The surface this antibody Fv covers is made mostly of two helices and the loop that follows the first of them, on a divalent metal cation (Fe/Co/Zn/Cd) transporter from Canibacter. The sequence may represent just one domain of the protein.

Target: MTSTSPAGAQPSDNELLQQLEAELLQITNIDRVVRVTLFHIDGETLVVGAKVSLPAELEMRQVSAALTVAERRINRLLPAAKHIFVTPDVYFDDTLTASTSTIVTLSYD

Starting Fv: VH: EVQLQQSGPELVKPGASVKISCKASGYSSTIKFIHWVKQSHGKSLEWVGYTFTRSGYAGYNQKFKSKATLTLDNSSRTAYMELRSLTSEDSAVYYCVRQQKSYSYPNKLYWGQGTTLTVSS VL: DIKMTQSPSSMYASLGERVTITCKASQGIFGEISWFQQKPGKSPKTLIYRSEKLADGVPSRFSGSGSGQDYSLTISSLEYEDMGIYYCLQIFLIPFTFGAGTKLELK

The predicted pose of the binder on its target:
């Protein structure tokens, strides 16, 4: 009935990370998704961190607009996320293997 | 240079489904998105949605979400758009459009040759 | 959705004339506008991307400009081969949206 999840990654988590990468990279002024991290705290709190790169020549208002769109898309895909943090970077080397995705589960007694 | 080759014209009856293909020749890791655009009667253009080439994930214009299904076959480097429950209002030329997310040519759009769909009784 | 209001809908112009076509977006789009040309029976050809950048192989008589909500495409000296329909397209936010087109005809 309910899948008894084995220890480790959930099957839907990898699919979700792929969806997040696509939606973030689709944003016109985001030219690379550097990292997406899902933080599972005490089994109840989901926090999302995303690091994205944008062209160096953008004005601050353009950066702000792109990050706001990114935050809204993450929230739409993950309505349960309690906090969403999107940080900018500058990235201009097409030869780097850039996009990484990380799931971090934090357990606390 | 990467080129897009679309499948040929389709003549179909109302109520049927059709699947239009878009094959990328000379495919490069810098192609991130294949978009689909509907052009009605040679003038009105509408964006249908996209497929993300790494994963096959598709995003849709809400107007087309019940009409279109966008898929990707990585082994053949071919994107597909299936249109269902066809009516005469679906008669149009459909374009696939590649969007490159490379540092050198950010977001430059490259258009396929188009596929004419005619829905007639 | 971002509405793109393109004007004029059609125009007649003489060879050598300076031609300007405009698009107004319903909100700021930060220069994320593409201009393309479509000749009868042909697929679209991108002329300008990112508001002002000339696509490869496009003659230098074409230029783009604008900021915020207001953008324009200019042909500095009209040539016979420039007849066709011109469109703007915003790619700032999905759904991507198009102007209604400008049909350019020789006077």
């Amino acid at each position: 009935m309910t899948s008894t999840s084995p220890a480790g990654a959930q099957p839907s988590d990898n699919e979700l990370l792929q969806q997040l990468e696509a939606e973030l990279l689709q944003i016109t002024n985001i030219d690379r998704v550097v990292r997406v991290t899902l933080f599972h705290i005490d089994g109840e709190t989901l926090v999302v961190g995303a690091k994205v790169s944008l062209p160096a020549e953008l004005e601050m208002r353009q950066v702000s607009a792109a990050l706001t769109v990114a935050e809204r898309r993450i929230n739409r895909l993950l309505p349960a996320a309690k906090h969403i943090f999107v940080t900018p970077d500058v990235y201009f080397d097409d030869t780097l293997t850039a996009s990484t995705s990380t799931i971090v589960t934090l357990s606390y007694d | 240079e990467v080129q897009l080759q679309q499948s040929g014209p389709e003549l179909v009856k109302p109520g049927a489904s059709v699947k239009i293909s878009c094959k990328a020749s000379g495919y490069s890791s810098t192609i991130k998105f294949i978009h689909w655009v509907k052009q009605s009667h040679g003038k009105s253009l509408e964006w249908v949605g996209y497929t993300f080439t790494r994963s096959g994930y598709a995003g849709y214009n809400q107007k087309f979400k019940s009409k279109a299904t966008l898929t990707l076959d990585n082994s053949s480097r071919t994107a597909y758009m299936e249109l269902r429950s066809l009516t005469s209002e679906d008669s149009a030329v459909y374009y696939c459009v590649r969007q490159q997310k490379s540092y050198s040519y950010p977001n430059k759009l490259y258009w396929g040759q188009g596929t004419t769909l005619t829905v007639s009784s | 959705d971002i509405k793109m209001t393109q004007s004029p809908s059609s125009m007649y112009a003489s060879l050598g004339e300076r031609v300007t076509i405009t698009c107004k977006a319903s909100q700021g789009i930060f220069g994320e506008i593409s201009w393309f040309q479509q000749k009868p029976g042909k697929s679209p050809k991108t002329l300008i991307y990112r508001s002002e950048k000339l696509a490869d192989g496009v003659p230098s008589r074409f230029s783009g400009s604008g900021s915020g909500q207001d953008y324009s495409l200019t042909i500095s000296s009209l040539e016979y081969e420039d007849m066709g329909i011109y469109y703007c397209l915003q790619i700032f936010l999905i759904p991507f949206t198009f102007g209604a087109g400008t049909k350019l005809e020789l006077k």

All structures here were predicted, and every verdict on binding was computed from their interfaces rather than measured. Numbering runs sequentially along each chain, with no antibody scheme. Binder residues carry VH or VL, and the others are the target's.

At the start, CDR-H1 and CDR-H2 lay along the first helix, from Gln18 to Gln26. CDR-H3 met the loop around Thr28, and VL reached Ala65, Val69 and Arg73 on the second helix.

The first candidate, VH R54P + VH K101R, underperformed the starting design in silico. In CDR-H2, proline gave up the salt bridge from VH Arg54 to Glu21. In CDR-H3, VH Lys101 had hydrogen bonded to the backbone of Leu25, Ile27, Thr28 and Ile30. Arginine kept most of that, but lost Thr28 and leaned on Gln26 instead of Leu25. The bond from VH Tyr50 to Glu23 also went. Either swap could have been responsible, and neither was kept.

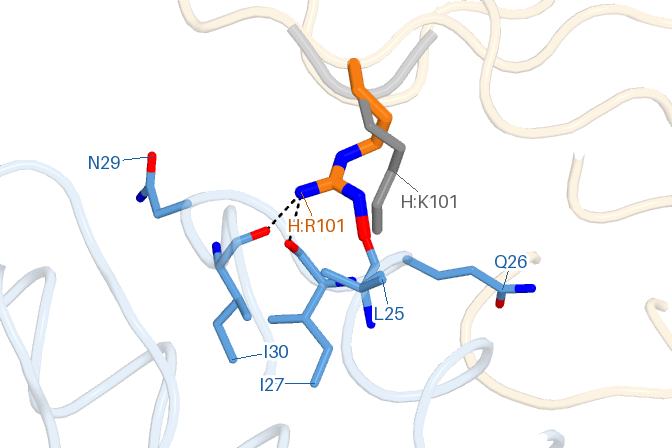
VH K101R near Leu25, Ile27 and Ile30, with the old binder laid onto the new pose, the old side chain gray, the new one orange and target residues blue. Each close-up shows one of several predicted models, with close polar atoms joined by dashes; some don't hold up in repeat predictions, and the text doesn't count them.

VH S104G + VL F92V came out ahead in the prediction. VH Ser104 in CDR-H3 had only grazed Asp94, and glycine made no lasting contact. VL Phe92 in CDR-L3 had brushed Thr28 and Ala65, whereas valine hydrogen bonded to Arg73 through its backbone. The pose shifted, bringing VH Gln99 against Gln26 with new hydrogen bonds, while some packing on the first helix was lost. Smaller side chains may have let the Fv settle differently, though their contributions could not be separated. This became the best design so far.

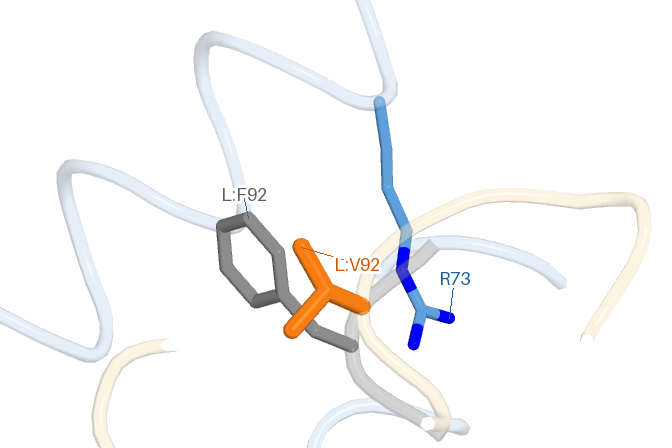
VL F92V beside Arg73, with the old binder superimposed on the new pose.

With VH F52L + VH Y57P, both in CDR-H2, the Fv was expected to be a weaker binder. VH Phe52 had covered Ala22 and Leu25, but leucine reached only Ala22. Proline sat against Gln18 and Gln19, where VH Tyr57 had met Gln19 and Ala22, and hydrogen bonds to Gln26 and Asn29 were lost elsewhere. Poorer cover of the helix's nonpolar patch or a loop constrained by proline could explain it. The pair was dropped.

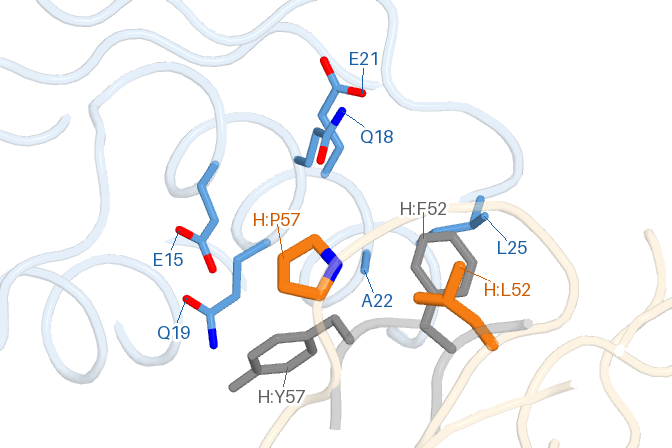
VH F52L + VH Y57P opposite Gln18, Gln19, Ala22 and Leu25.

VH Y103R left the prediction about level with the best design so far. This CDR-H3 tyrosine had no stable contact in that model, while arginine formed a salt bridge with Asp31, rested on Tyr91 and bonded to its backbone. VL Arg50 lost its hydrogen bond to Asn29. Exposed salt bridges often barely repay the cost of shedding water, which may have applied here. The swap was not retained.

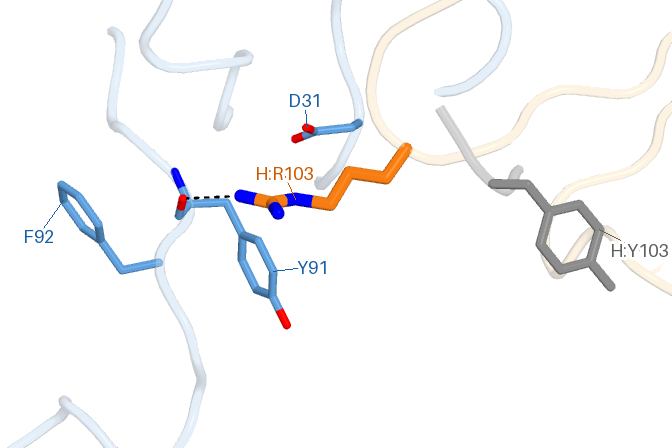
VH Y103R with Asp31, Tyr91 and Phe92, the old binder overlaid on the new pose.

Lysine at the same site, VH Y103K, made no appreciable difference in silico. Neither the old nor the new side chain held on to the target, so tyrosine stayed.

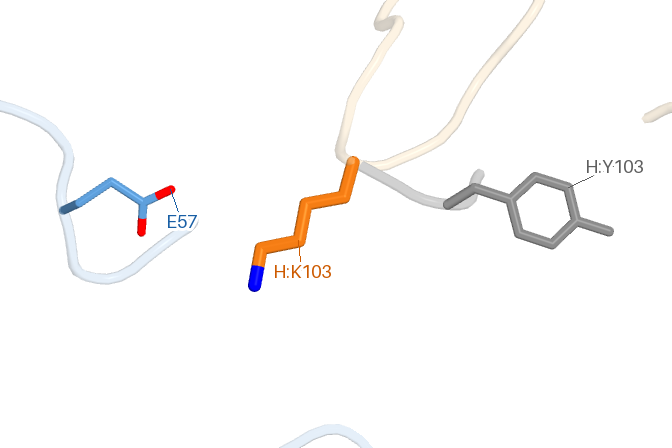
VH Y103K and Glu57, with the old binder placed on the new pose.

VL F96Y outperformed the best design so far in silico. In CDR-L3, VL Phe96 had lain against both Gln26 and Arg73. Tyrosine kept the packing on Arg73 and hydrogen bonded to both residues, linking the two helices. Elsewhere, VH Tyr50 replaced VH Tyr57 against Ala22, and bonds from VH Gln99 to Gln26 and VL Arg50 to Asn29 disappeared. Since the swap added only a hydroxyl, the likely lesson is that a ring between polar side chains benefits from a group that can bond to them. It was carried forward.

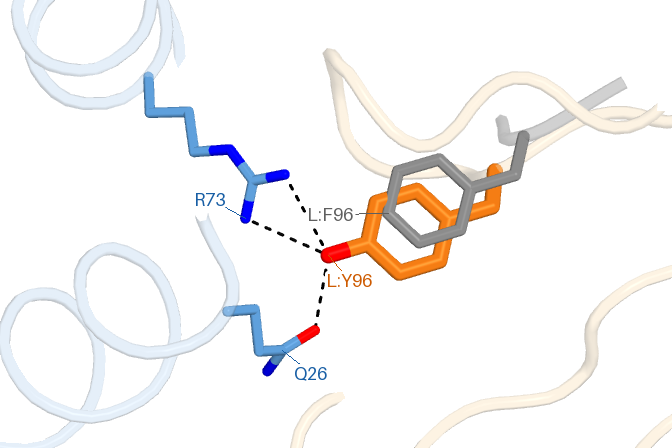
VL F96Y with Gln26 and Arg73.

Next came VH Y57V + VL I94T, which was expected to be a stronger binder. Valine preserved the CDR-H2 packing on Gln18 and Gln19 without tyrosine's hydrogen bond to Gln19. In CDR-L3, threonine kept the backbone bond to Arg76 but gave up isoleucine's contact with Glu23. Removing a greasy group from beside a carboxylate might have helped, but no contact was gained to explain the result. Both swaps joined the best design so far.

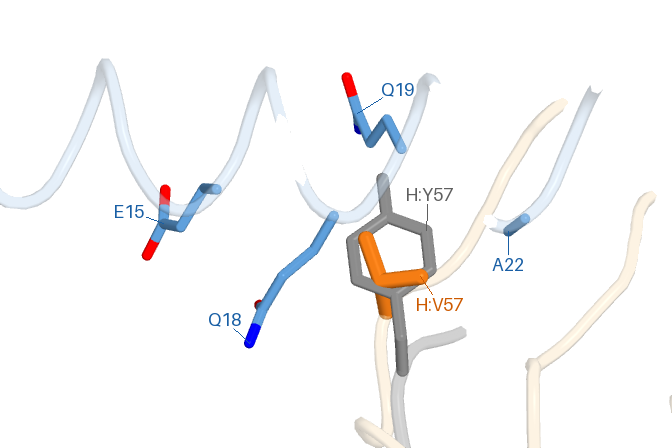
VH Y57V near Glu15, Gln18, Gln19 and Ala22.

VH Y50S came out far behind in the prediction. This CDR-H2 tyrosine had stretched across Ala22, Glu23 and Gln26 and hydrogen bonded to Glu23, whereas serine scarcely reached Gln26. Serine also has a hydroxyl, so the loss suggests that the ring mattered, both to cover the helix and to carry the hydroxyl out to the carboxylate. Tyrosine was kept.

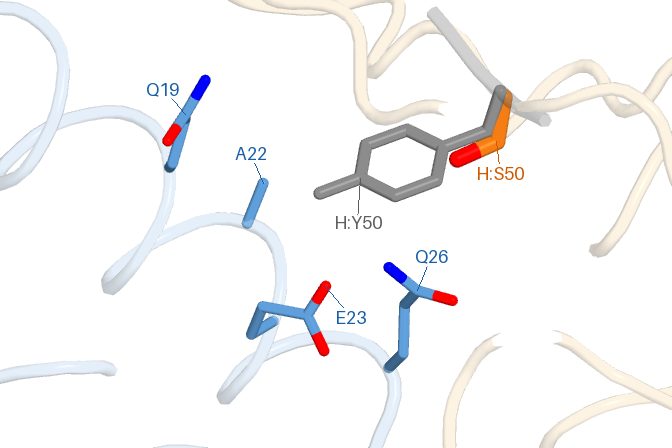
VH Y50S facing Ala22, Glu23 and Gln26.

The candidate VH Y50V + VH P106H underperformed in silico. Like serine, valine made only glancing contact with Gln26 and lost Ala22 and Glu23, so a small hydrophobic residue seemed no substitute for tyrosine either. In CDR-H3, where proline had just skimmed Thr28, histidine packed against Thr28 and Asn29 and bonded to the Asn29 backbone. VL Glu32 gained packing on Thr28, while VH Asn107 lost its bond to the Gln26 backbone. The gains apparently fell short of the losses, and both swaps were discarded.

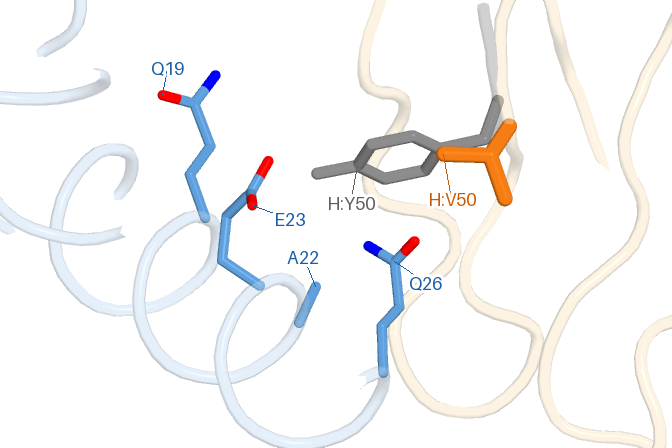
VH Y50V alongside Gln19, Ala22, Glu23 and Gln26.

For VH S55T + VL F30Y, predicted binding was essentially unchanged. VH Ser55 in CDR-H2 had rested on Gln18, while threonine only brushed Gln18 and Glu21. VL Phe30 in CDR-L1 had spanned Ala65, Thr68, Val69 and Arg72. Tyrosine held the nonpolar Ala65 and Val69 and traded the rest for a hydrogen bond to Arg72. Neither swap was adopted.

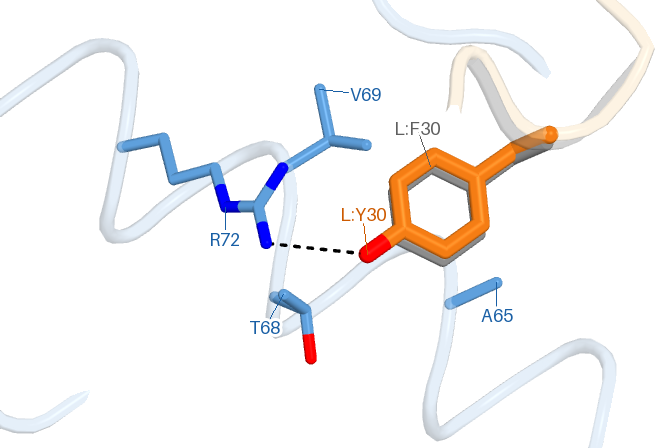
VL F30Y with Ala65, Thr68, Val69 and Arg72.

VH S28T + VL F30Y also finished level in silico and was set aside. Neither serine nor threonine at this CDR-H1 site engaged the target. VL Tyr30 again covered Ala65 and Val69, this time without bonding to Arg72, which suggests that its hydroxyl had no dependable partner and that either ring served.

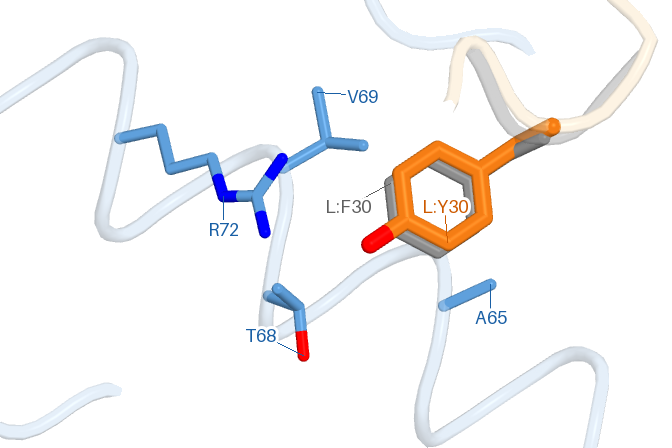
VL F30Y in this candidate, near Ala65, Thr68, Val69 and Arg72.

The prediction put VH R54I + VH V57F behind the best design so far. Isoleucine lost the salt bridge from VH Arg54 to Glu21, and phenylalanine met the same Gln18 and Gln19 that valine had. The cost could have come from the change at VH 54, from a larger nonpolar group against polar glutamines, or from both. The pair was not kept.

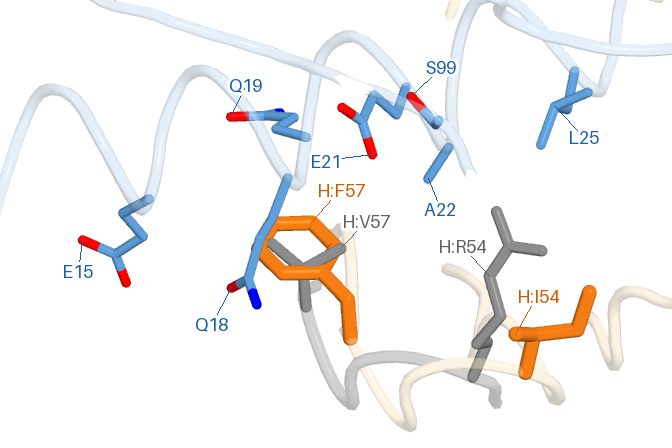
VH R54I + VH V57F near Gln18, Gln19, Glu21 and Ala22.

VH S55T + VL I33L was expected to bind about as well as the best design so far. Threonine again loosened serine's contact with Gln18, and neither isoleucine nor leucine at VL 33 in CDR-L1 had a steady partner on the target. Close packing by VH Ser55 therefore looked dispensable, but the design stayed as it was.

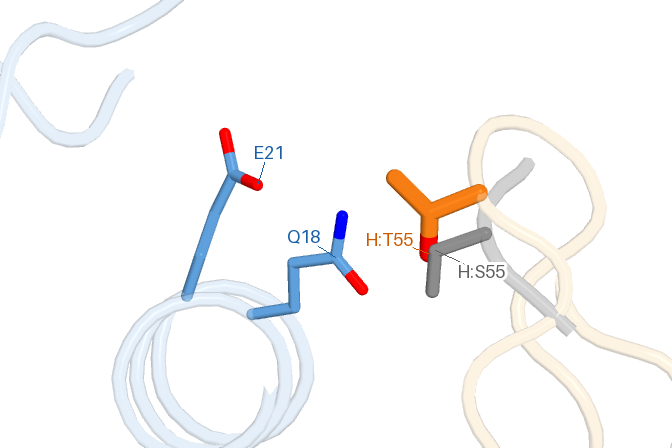
VH S55T beside Gln18 and Glu21.

VH K101Y + VL V92A gave what was expected to be a weaker binder. VH Lys101 had lain against Leu25 and donated hydrogen bonds to the backbone of Leu25, Ile27 and Ile30, while tyrosine merely grazed Ile27 and Ile30. Carbonyls left exposed where a helix ends suit an ammonium group on a flexible chain, which a rigid phenol imitates poorly. VL Ala92 kept the backbone bond to Arg73 but lost valine's packing on Val69, so it may have shared the blame. Despite new bonds from VL Gly28 to Arg72 and VL Glu32 to Thr28, the candidate was dropped.

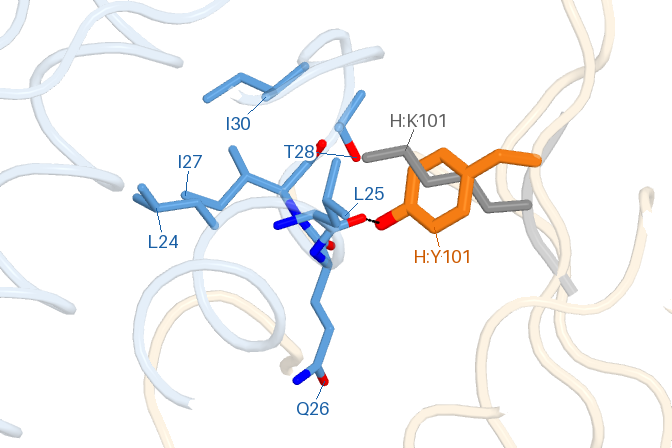
VH K101Y near Leu25, Ile27, Thr28 and Ile30.

VH R54D + VH N107H came out roughly even in the prediction. Aspartate abolished the salt bridge to Glu21, and histidine in CDR-H3 lost asparagine's bond to the Gln26 backbone. The contacts do not explain why this was tolerated. It does caution against blaming the earlier setbacks involving VH Arg54 on the salt bridge alone. Neither swap went forward.

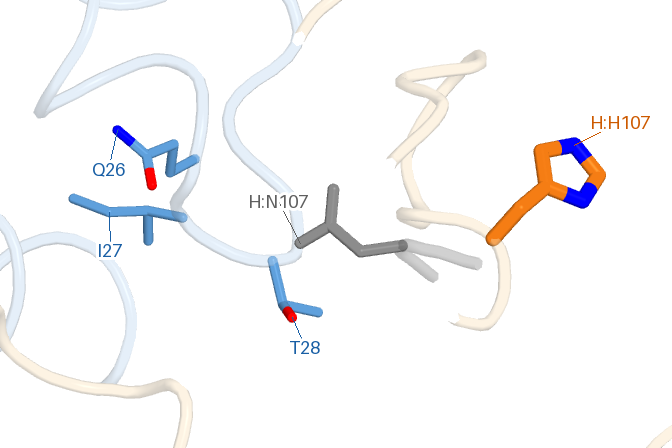
VH N107H with Gln26, Ile27 and Thr28.

With VL Q27N + VL L93Y, the computed result hardly moved. The shorter asparagine in CDR-L1 lost glutamine's hydrogen bond to Arg72. In CDR-L3, tyrosine lay on Val69 and Arg72, where leucine had lain on Arg72 and Arg73. VL Phe30 came off Arg72 and VL Ile91 lost its backbone bond to Arg73, while VL Glu32 gained packing on Thr28. This edge seemed to accept more than one arrangement, and the existing one stayed.

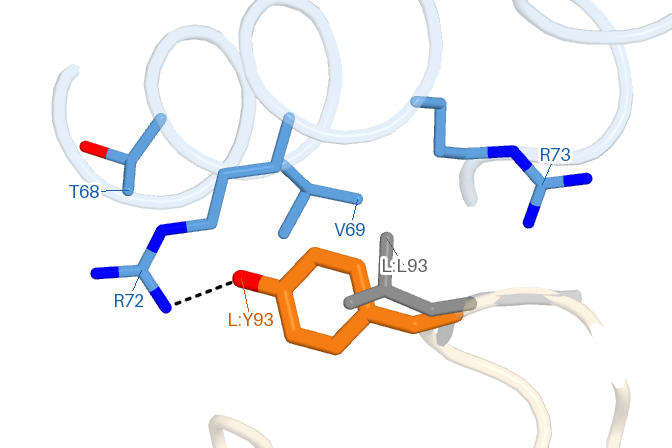
VL L93Y opposite Thr68, Val69, Arg72 and Arg73.

VH Y103R + VL P95N matched the best design so far in silico and was not adopted. VH Tyr103 by now rested on Asp31 and Tyr91, and arginine exchanged that for a salt bridge with Asp31, again without evident benefit. In CDR-L3, proline and asparagine alike only skimmed Arg76.

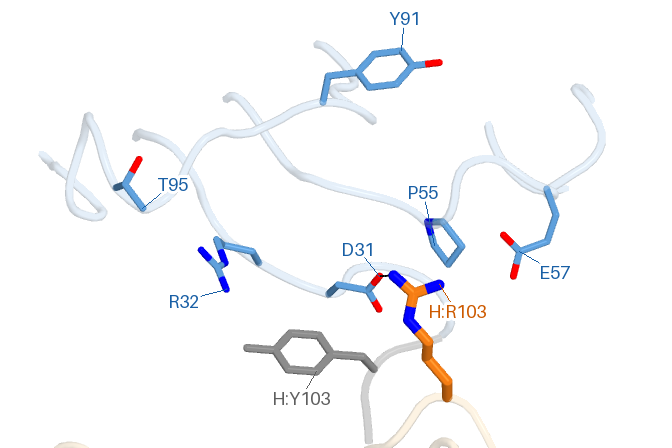
VH Y103R near Asp31, Pro55, Glu57 and Tyr91.

VH F33S + VH K101L underperformed by a wide margin in silico. VH Phe33 in CDR-H1 had covered Ala22, Leu25 and Gln26, leaving serine with only a faint touch on Gln26. Leucine, with no side-chain donor, lost all the contacts of VH Lys101. VH Lys32 gained a bond to the Leu25 backbone, but other contacts with Gln26, Thr28 and Tyr91 fell away. Losing both the ring and the amine probably undermined the hold on the end of the helix, in unknown shares. Both swaps were rejected.

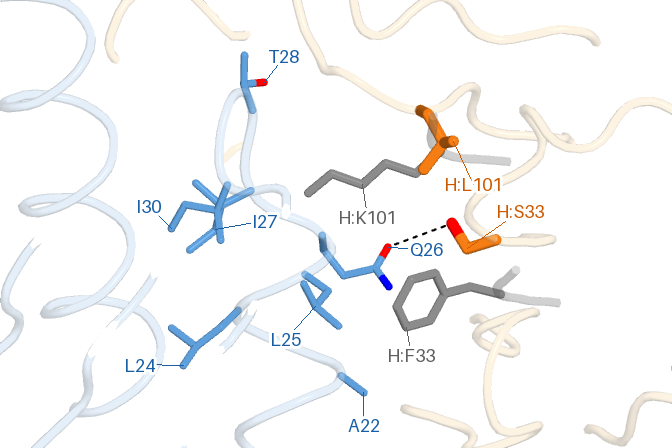
VH F33S + VH K101L around Ala22, Leu25, Gln26, Ile27 and Ile30.

The best design overall carried VH Y57V + VH S104G + VL F92V + VL I94T + VL F96Y. It came out far ahead of the start in the prediction, with a confidently modelled interface.

Final Fv: VH: EVQLQQSGPELVKPGASVKISCKASGYSSTIKFIHWVKQSHGKSLEWVGYTFTRSGVAGYNQKFKSKATLTLDNSSRTAYMELRSLTSEDSAVYYCVRQQKSYGYPNKLYWGQGTTLTVSS VL: DIKMTQSPSSMYASLGERVTITCKASQGIFGEISWFQQKPGKSPKTLIYRSEKLADGVPSRFSGSGSGQDYSLTISSLEYEDMGIYYCLQIVLTPYTFGAGTKLELK

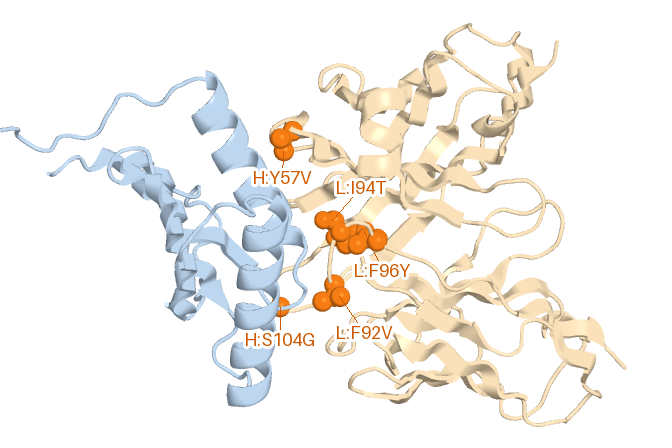
The whole final complex, with the target pale blue, the binder pale orange and side chains that differ from the start as orange spheres.

On this target, the predictions favored aromatic cover of the first helix around Ala22, Leu25 and Gln26, supplied by VH Phe33, VH Tyr50 and VH Phe52. The clearest single-swap evidence was for tyrosines that both pack and hydrogen bond: VH Tyr50 reaching Glu23, and VL Tyr96 joining Gln26 to Arg73. Lysine appeared best at VH 101 for the backbone from Leu25 to Ile30, although it was only ever replaced alongside another swap. On the second helix, the favored design placed a ring at VL 30 over Ala65 and Val69 and offered the CDR-L3 backbone to Arg73 and Arg76. Compact residues were favored in pairs: VH Gly104 with VL Val92, and VH Val57 with VL Thr94.

The predictions argued against shrinking VH Tyr50 and, less directly, against removing the neighboring rings, replacing VH Lys101 even with arginine, or putting proline or phenylalanine at VH 57. They gave no reward for a positive charge at VH 103 or a hydroxyl on the ring at VL 30, and the salt bridge to Glu21 appeared optional.